# Fitting a helical minibinder to an OmpR-family response regulator

A surface that mixes oily side chains with charged ones poses a chemical problem: a binder must cover the nonpolar parts without stripping water from charges it cannot pair. The target here, an OmpR-family two-component response regulator from Salinihabitans flavidus, offered such a surface, with leucine, isoleucine and methionine lying among glutamates and arginines.

Target sequence: MAEEHRTRRILVLEDDPKVGALIVEGLREDGYEVVATENCNEAKREFASAAFDLLIIDVLVPDGNGMELALDIRRESDVGIIIITGHGDETDRIIGLELGADDYILKPFRVRELRARVRALLRRMTVAMPNQDEVIREELEFHGFLLDPRRRRVIDPAGQTVSLTTLEFDLLNVLVENRNMVMTRDEISRSMRGERSPIDHRSIDGLISRIRRKLFENGQGLEVIKTIHGRGYILSD

Starting binder, 75 residues: DGLTEEDQQRLRDLMARLRERIAELGPKSPVLAEVSRRILELIDYDGIPNMDPHQARYFADSMETLIEAFDELRQ

Predicted complex (target, then binder):
Amino acid sequence: MAEEHRTRRILVLEDDPKVGALIVEGLREDGYEVVATENCNEAKREFASAAFDLLIIDVLVPDGNGMELALDIRRESDVGIIIITGHGDETDRIIGLELGADDYILKPFRVRELRARVRALLRRMTVAMPNQDEVIREELEFHGFLLDPRRRRVIDPAGQTVSLTTLEFDLLNVLVENRNMVMTRDEISRSMRGERSPIDHRSIDGLISRIRRKLFENGQGLEVIKTIHGRGYILSD
Amino acid sequence: DGLTEEDQQRLRDLMARLRERIAELGPKSPVLAEVSRRILELIDYDGIPNMDPHQARYFADSMETLIEAFDELRQ
């Protein structure tokens, strides 16, 4: 967190002006600066002209593919991205996961749900946010890796940072905190996002695959995170 | 242990079909092409016989979905 309590700035891409206005009103009530755009070209211009902490992208915009916008921005920036997508669009879910979207929301949604996810995501992205306690989260060691919850980093045995998306880090952290315990996909989902907005099982399987591949560069991906057939996943010592 | 021969062959077939779509239709959707390449890179081809069944299901379903998305571009 900035020491000066700076206002968080959010860029919204939503082509329906009524929906956009509801999103903007809700987020401004939470104290954010919000820039609303109705098409991809406008969103590109606004993103280029100012610094943003979070993008909210509705992929169902008529002048282009919101996912192409998200891809272009992700190439240049680690800005938080929440994808809003249509019900049952499995292609957009796959694309969002591969692009490293930090969260996604299915239409129809309540603005209250979006506000809660924005707050949770921005809170998680704040490095070294002081708690009221002096307790410092201790680094966790597993298989020669070092997981640093404060900085949200994973360091491999060679001392290199493993590049993880927000969701990848969150899932790995759940497994490391519960090492040697089989975690069902439902238990993982609850630990990552709570019960009201579960992560679907296919997305959990996809995140596991990505974490294993990134850790596998050390030859250990499948040995670090094991599948327990019919049960779930375990990170074993 | 690992995947059946049938499941292994299904994954290899889907990978080949997805590569064909990338080559043919990738210019029509850079996003589909990029995501499809990333999915293919996650799959260790030589490791398919020992692939976790959950991973195999995830990859097969993902590749089928992406192939269908490409085929819709042909219209």

All structures and outcomes described here were computed, and none was measured.

In the starting model, the binder's second helix laid Val31 and Val35 against a target patch that included Met67, Ile95 and Glu98. Its third helix ran from target His229 and Thr227, past Asp205 and Gly206, to Thr91 and Ile94. Each variant carried one swap in the binder and was compared with the running best, initially the starting design.

## 1. Tyr58His

The Tyr58His substitution reduced predicted affinity for the target. Tyr58, in the binder's third helix, had rested on target Asp205 and Gly206. Glycine has no side chain, so it leaves backbone exposed for a flat ring to cover. The smaller, more polar histidine may have covered it poorly, but the variant could not be placed on the target reliably enough to tell. Tyrosine was retained.

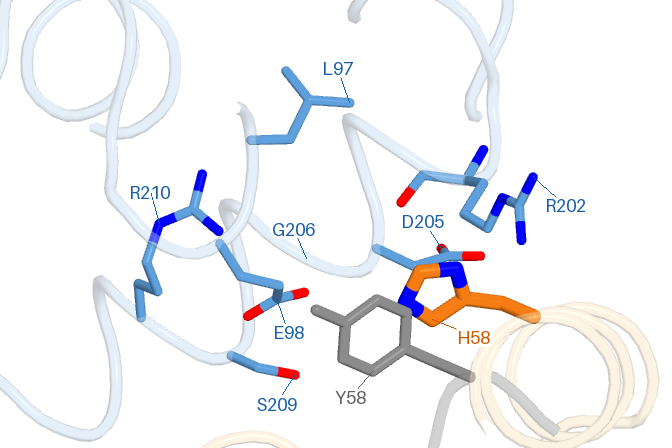
Tyr58His, with the old side chain in gray, the new one in orange, and target residues including Arg202, Asp205 and Gly206 in blue. Dashes in these pictures mark polar contacts in a single prediction; some don't hold up in repeat predictions, and the text doesn't count them.

## 2. Val35Phe

For this binder, Val35Phe was predicted to hinder binding. Val35, in the second helix, had fitted against target Ile95 and Glu98. With phenylalanine there, no dependable model of the complex emerged. The ring plausibly needed more room than a site suited to a compact, branched side chain could offer. Valine stayed.

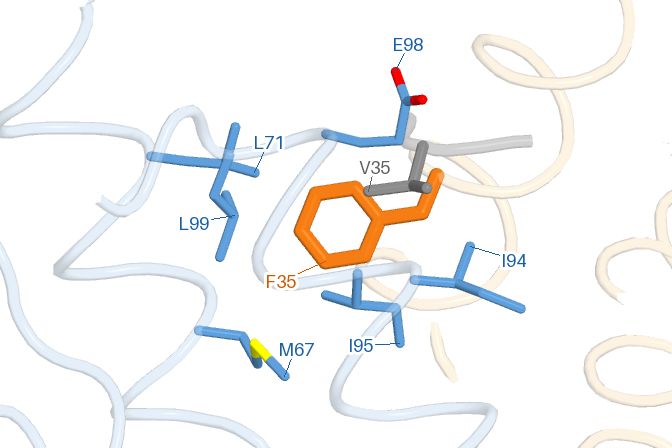
Val35Phe among target residues including Ile94, Ile95, Glu98 and Leu99.

## 3. Ala69Gly

For modelled binding, Ala69Gly was inconsequential. The alanine, in the third helix, had only grazed target Thr91, and glycine made no lasting contact. Elsewhere, binder Arg57 no longer lay close to the like-charged target Arg185, while binder His54 met that arginine and Tyr58 reached target Arg202. The methyl group apparently contributed little, and the swap was not carried forward.

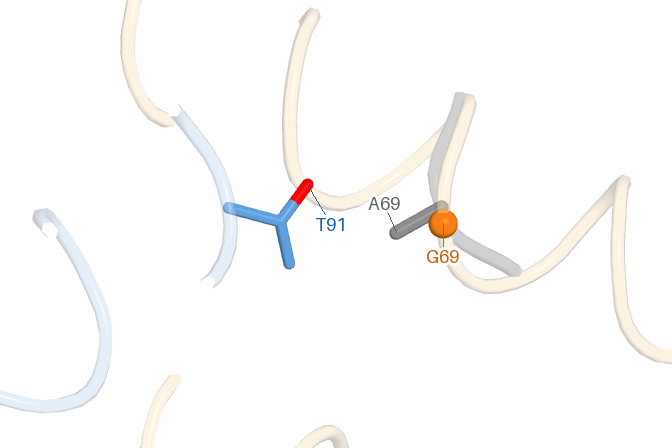
Ala69Gly beside target Thr91.

## 4. Pro53Leu

The Pro53Leu variant was predicted to bind the target far better. Pro53, at the start of the third helix, had leaned on target His229, yet the leucine had no persistent contact with the target at all.

The differences lay elsewhere. Binder Leu42 gained target Ser209, and binder Tyr45 settled against target Arg212 and hydrogen-bonded to its backbone. Binder Asp52 gave up its salt bridge to Arg212 and its hydrogen bond to Thr227, which binder His54 also left. Proline restricts the backbone, so its removal may have let the helix and the preceding loop seat differently. This variant became the running best.

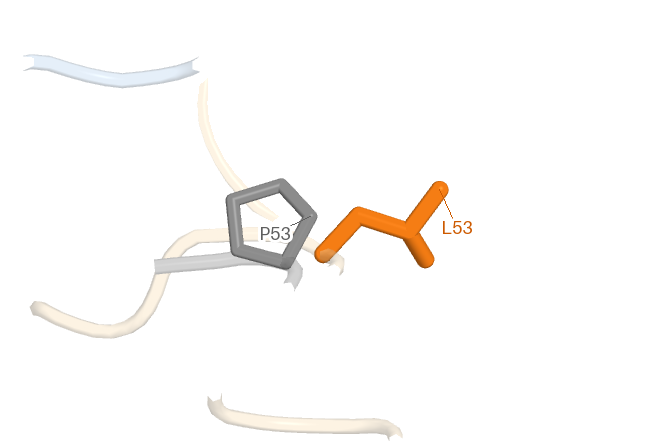
Pro53Leu, with the old binder laid onto the new pose and no target residue close enough to be drawn.

## 5. Tyr58His

Introducing Tyr58His into the Leu53 binder lowered its predicted affinity. Where tyrosine had covered target Asp205 and Gly206, histidine lay against Arg202 and Asp205, leaving the glycine. Binder Ser62 gained target Ile94, but Tyr45 lost a hydrogen bond to the backbone of target Gly219. Histidine had now fallen short in both backgrounds, supporting the inference that the larger ring made a better lid for Gly206. The swap was discarded.

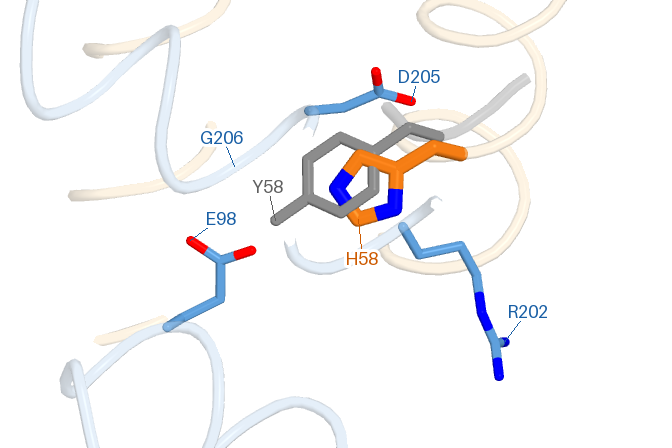
Tyr58His near target Arg202, Asp205 and Gly206.

## 6. Gln55Glu

The Gln55Glu substitution weakened computed binding. In the running best, this third-helix glutamine lay against target Asp205, Thr227 and Tyr233 and hydrogen-bonded to Thr227. Glutamate instead formed a salt bridge with target Arg212 and a hydrogen bond with Ser209. Binder Asp46 gained target Glu217 and Asn218, while Leu42 lost Ser209 and Tyr45 lost its hold on Arg212.

Glutamate lacks the amide's hydrogen-bond donor and would be repelled by Asp205, which may explain the move. The new salt bridge evidently did not repay the losses, and glutamine was kept.

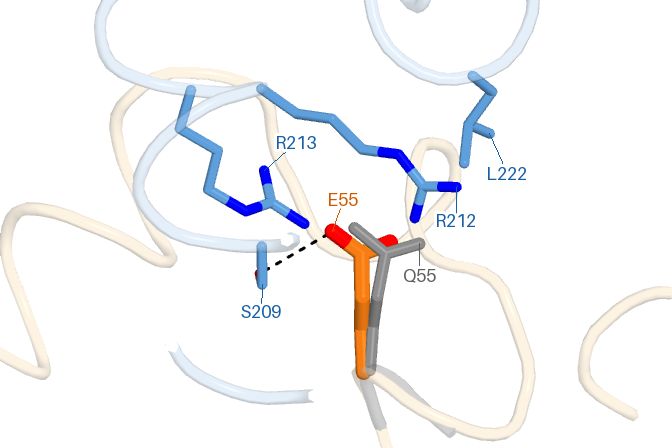
Gln55Glu, with the old binder laid onto the new pose, near target Ser209, Arg212, Arg213 and Leu222.

## 7. Asp7Glu

For this binder, Asp7Glu was binding-neutral in the prediction. Position 7 lay in the first helix, where neither acid engaged the target. Binder Ser62 picked up a contact with target Ile94, without evident benefit. Lengthening a side chain away from the interface while preserving its charge would be expected to matter little. The running best stood.

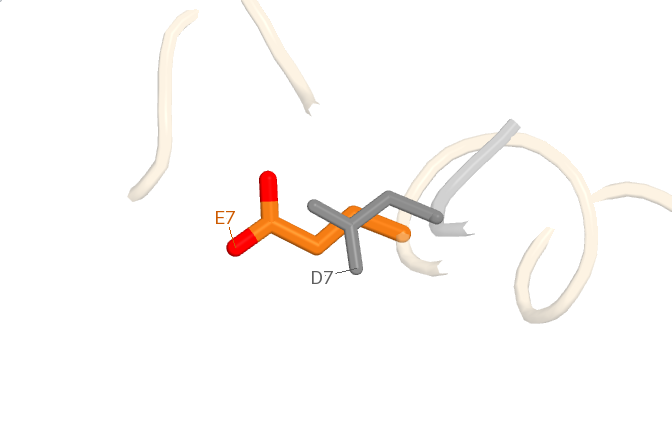
Asp7Glu, with no target residue near enough to be drawn.

## 8. Phe59Tyr

For predicted binding to the target, Phe59Tyr was harmful. Phe59, in the third helix, had just brushed target Ser209. Tyrosine hydrogen-bonded to that serine, but binder Tyr45 lost its contact with target Glu217 and its hydrogen bond to the Gly219 backbone. A hydroxyl must give up water to bond at an interface, so its net gain can be small, and here it may also have disturbed the neighboring fit. The swap was not adopted.

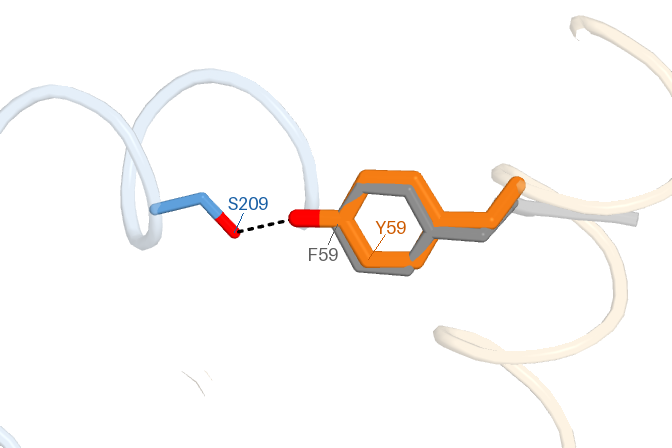
Phe59Tyr beside target Ser209.

## 9. Gln55Met

The Gln55Met variant bound the target worse in the model. Methionine kept glutamine's contact with target Asp205 but neither the packing on Thr227 and Tyr233 nor the hydrogen bond to Thr227. Binder Asp52 bonded to that threonine instead, and Tyr45 reached target Asn218. However, binder Leu42 and Asp46 both lost target Ser209, and Asp46 lost its salt bridge to Arg212.

Since both an acid and a nonpolar chain had fared worse, the site seemed to call for a neutral group able to hydrogen-bond. Gln55 remained.

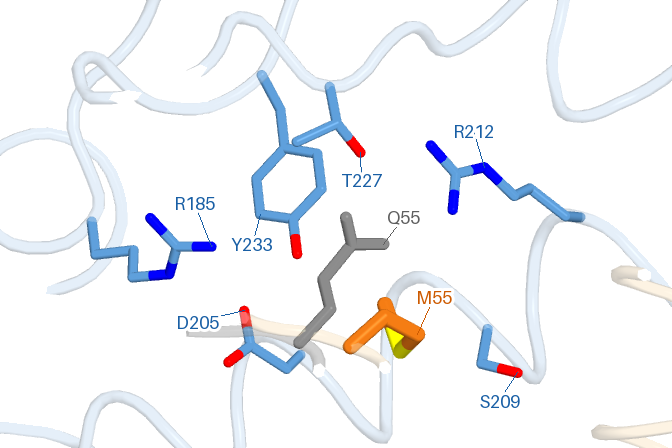
Gln55Met among target residues including Asp205, Thr227 and Tyr233.

## 10. Val35Ile

Introducing Val35Ile left predicted affinity about the same. Valine had touched target Ile95, Glu98 and Leu99; isoleucine kept Ile95 and Glu98, and binder Ser62 gained target Ile94. Set beside the phenylalanine result, this suggested room for an extra carbon on a branched chain, though not for an aromatic ring. With nothing gained, valine was retained.

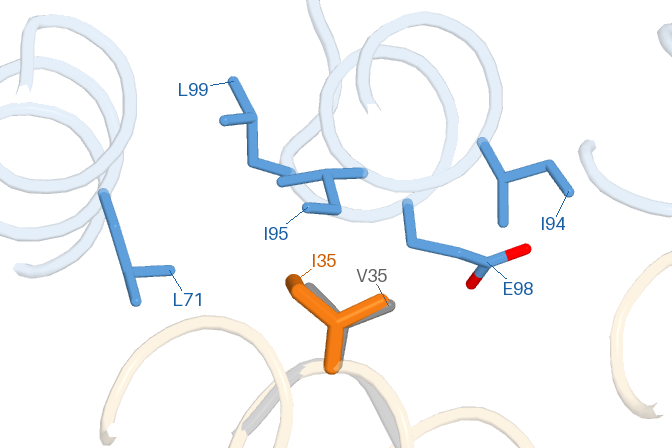
Val35Ile facing target residues including Ile95, Glu98 and Leu99.

## 11. His54Val

The His54Val substitution reduced modelled affinity. His54, early in the third helix, had lain against target Arg185, whereas valine touched Thr227. Binder Asp52 gained a hydrogen bond to Thr227, but Asp46 lost its bonds to target Ser209 and Arg212, and Tyr45 lost its bond to the Gly219 backbone. A flat imidazole probably suited the arginine better than a short, branched chain, which is also less comfortable in a helix. Histidine stayed.

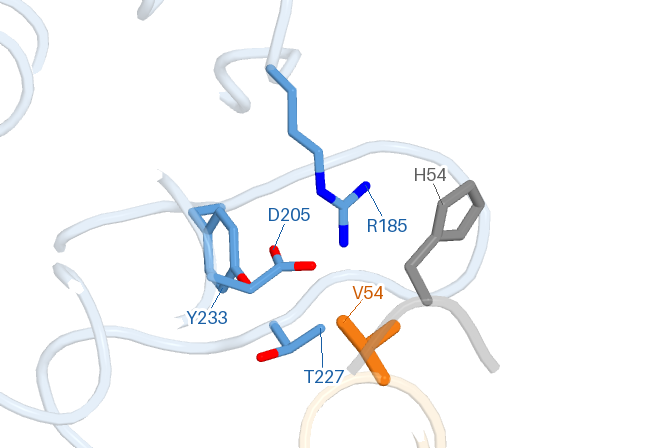
His54Val near target Arg185, Asp205, Thr227 and Tyr233.

## 12. Phe59Trp

For this binder, Phe59Trp was predicted to help binding. Whereas phenylalanine had scarcely reached target Ser209, tryptophan packed against both Ser209 and Gly206. Binder Tyr45 lost its packing on target Phe216 and Glu217, apparently an affordable cost. The contrast with tyrosine suggested that this position benefited from a broader ring face over small target residues, and not from a hydroxyl at the ring's tip. The variant, carrying Leu53 and Trp59, became the running best.

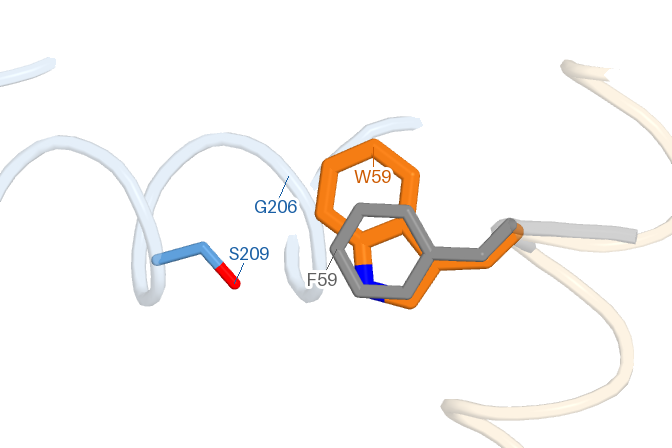
Phe59Trp beside target Gly206 and Ser209.

## 13. Arg38Leu

For computed binding, Arg38Leu was severely harmful. Arg38, in the second helix, had lain along target Glu98 and hydrogen-bonded to its backbone. Leucine is shorter and uncharged, and its side chain cannot donate a hydrogen bond. The variant yielded no trustworthy placement on the target, so its contacts were unknown, but the arginine had probably anchored this helix. It was kept.

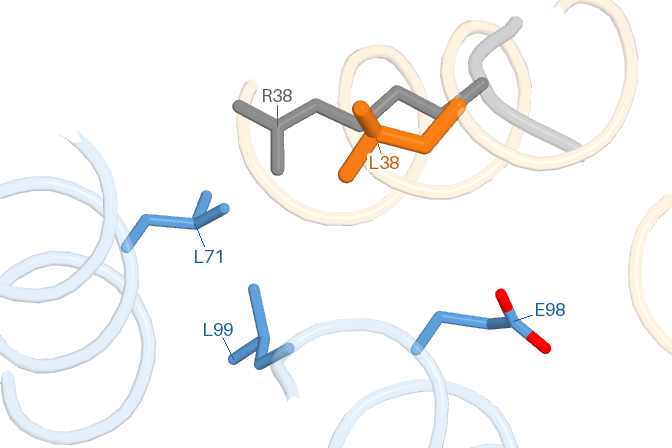
Arg38Leu near target Leu71, Glu98 and Leu99.

## 14. Val35Ile

In the Trp59 background, the Val35Ile variant was predicted to bind about as well as the running best. Both side chains rested on target Ile95 and Glu98. Binder Arg38 came close to target Arg75, a meeting of like charges that carried no clear penalty. The two branched residues again looked interchangeable, and valine remained.

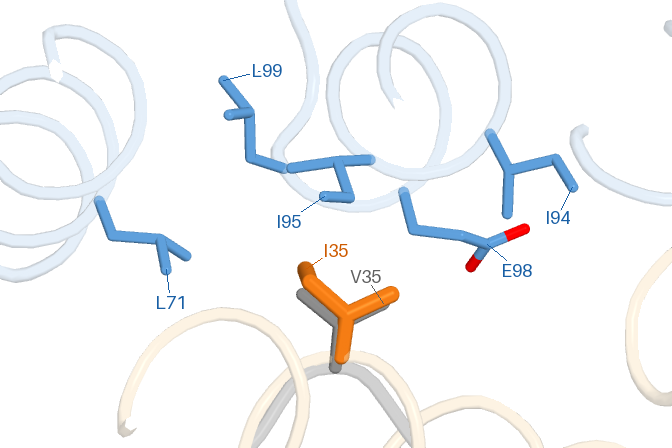
Val35Ile near target residues including Leu71, Ile95 and Glu98.

## 15. Ser62Thr

Introducing Ser62Thr kept predicted affinity essentially level. The third-helix serine had made only glancing contact with target Ile94, and threonine, with its added methyl group, packed against it. That small nonpolar contact was chemically reasonable but seemingly too modest to matter. The swap was not carried forward.

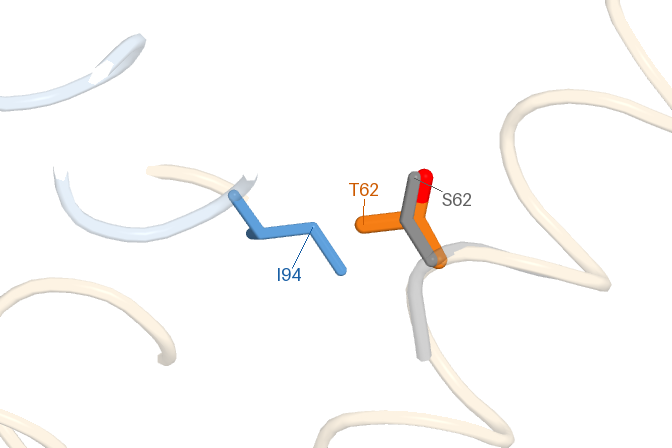
Ser62Thr beside target Ile94.

## 16. Val31Ile

The Val31Ile substitution was neutral with respect to computed affinity. Val31, in the second helix, had sat against target Met67, Glu68, Leu71 and Ile95. Isoleucine exchanged Leu71 for Leu99 and kept the rest. Trading one leucine for another presumably left a similar amount of oily surface covered, and the running best was unchanged.

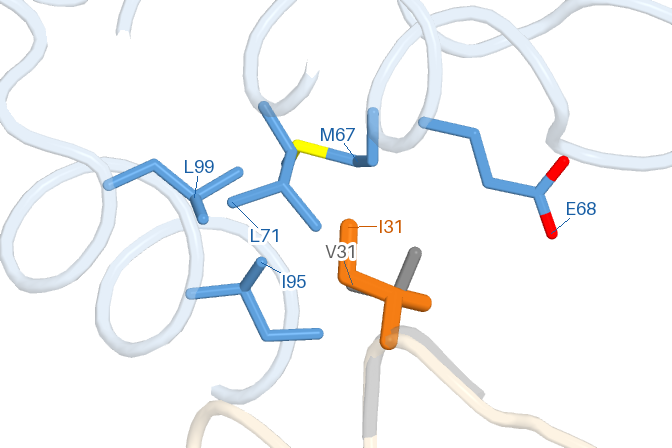
Val31Ile among target Met67, Glu68, Leu71, Ile95 and Leu99.

## 17. Ile39Tyr

For this binder, Ile39Tyr made little difference to predicted binding. The second-helix isoleucine had lightly touched target Ile94 and Glu98, and tyrosine packed against both. Binder Glu34 gained a salt bridge with target Arg75, and Tyr45 regained target Phe216. Against this, binder Arg38 approached the like-charged Arg75, and Trp59 lost target Gly206. Gains and losses may have cancelled, and isoleucine was retained.

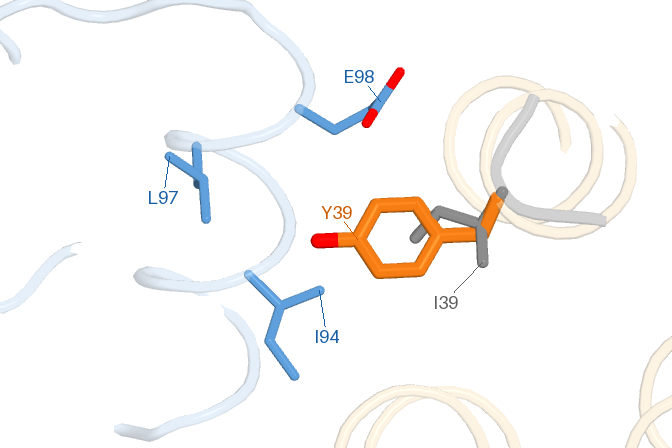
Ile39Tyr near target Ile94, Leu97 and Glu98.

## The resulting design and what the target favored

The best design overall carried Pro53Leu and Phe59Trp. It was predicted to bind far better than the starting design, and its interface was modelled with confidence.

Final sequence: DGLTEEDQQRLRDLMARLRERIAELGPKSPVLAEVSRRILELIDYDGIPNMDLHQARYWADSMETLIEAFDELRQ

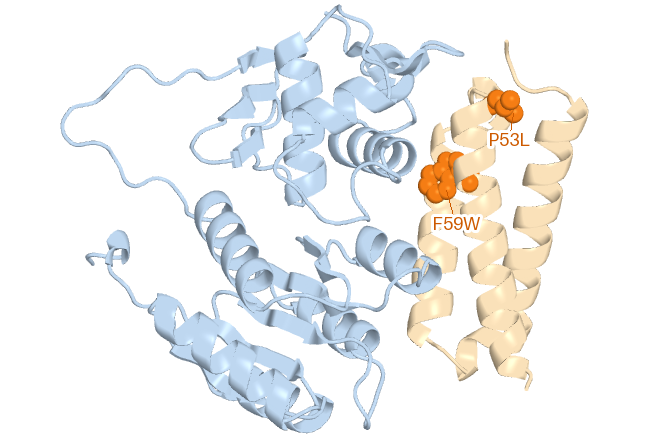
The whole final complex, with the target in pale blue, the binder in pale orange, and the side chains changed by Pro53Leu and Phe59Trp as orange spheres.

On the target's nonpolar patch around Met67, Leu71 and Ile95, the predictions favored compact, branched side chains at binder positions 31 and 35, with valine and isoleucine serving equally. Beside them, they favored arginine at 38, bonded to the backbone of target Glu98.

Over target Asp205, Gly206 and Ser209, they favored broad aromatic rings: tyrosine at binder position 58 and tryptophan at 59. Nearby, the preferred binder residues were a neutral amide at 55, hydrogen-bonded to target Thr227 and Tyr233, histidine at 54 against target Arg185, and leucine in place of proline at 53, probably for the backbone's sake.

Binder Glu41, Leu42, Tyr45 and Asp46 held the target region around Ser209, Arg212 and Arg213 and the loop beyond. They were never swapped, but several weaker variants lost contacts made by Tyr45 or Asp46, suggesting that this network was worth preserving. Binder Thr65 and Leu66, also untested, covered target Ile94, where extra packing from positions 39 or 62 brought no net gain.

The predictions argued against phenylalanine at binder position 35, leucine at 38, valine at 54, an acidic or nonpolar replacement at 55, histidine at 58 and tyrosine at 59. In these models, a new hydrogen bond or salt bridge was no bargain when established contacts were lost along with it.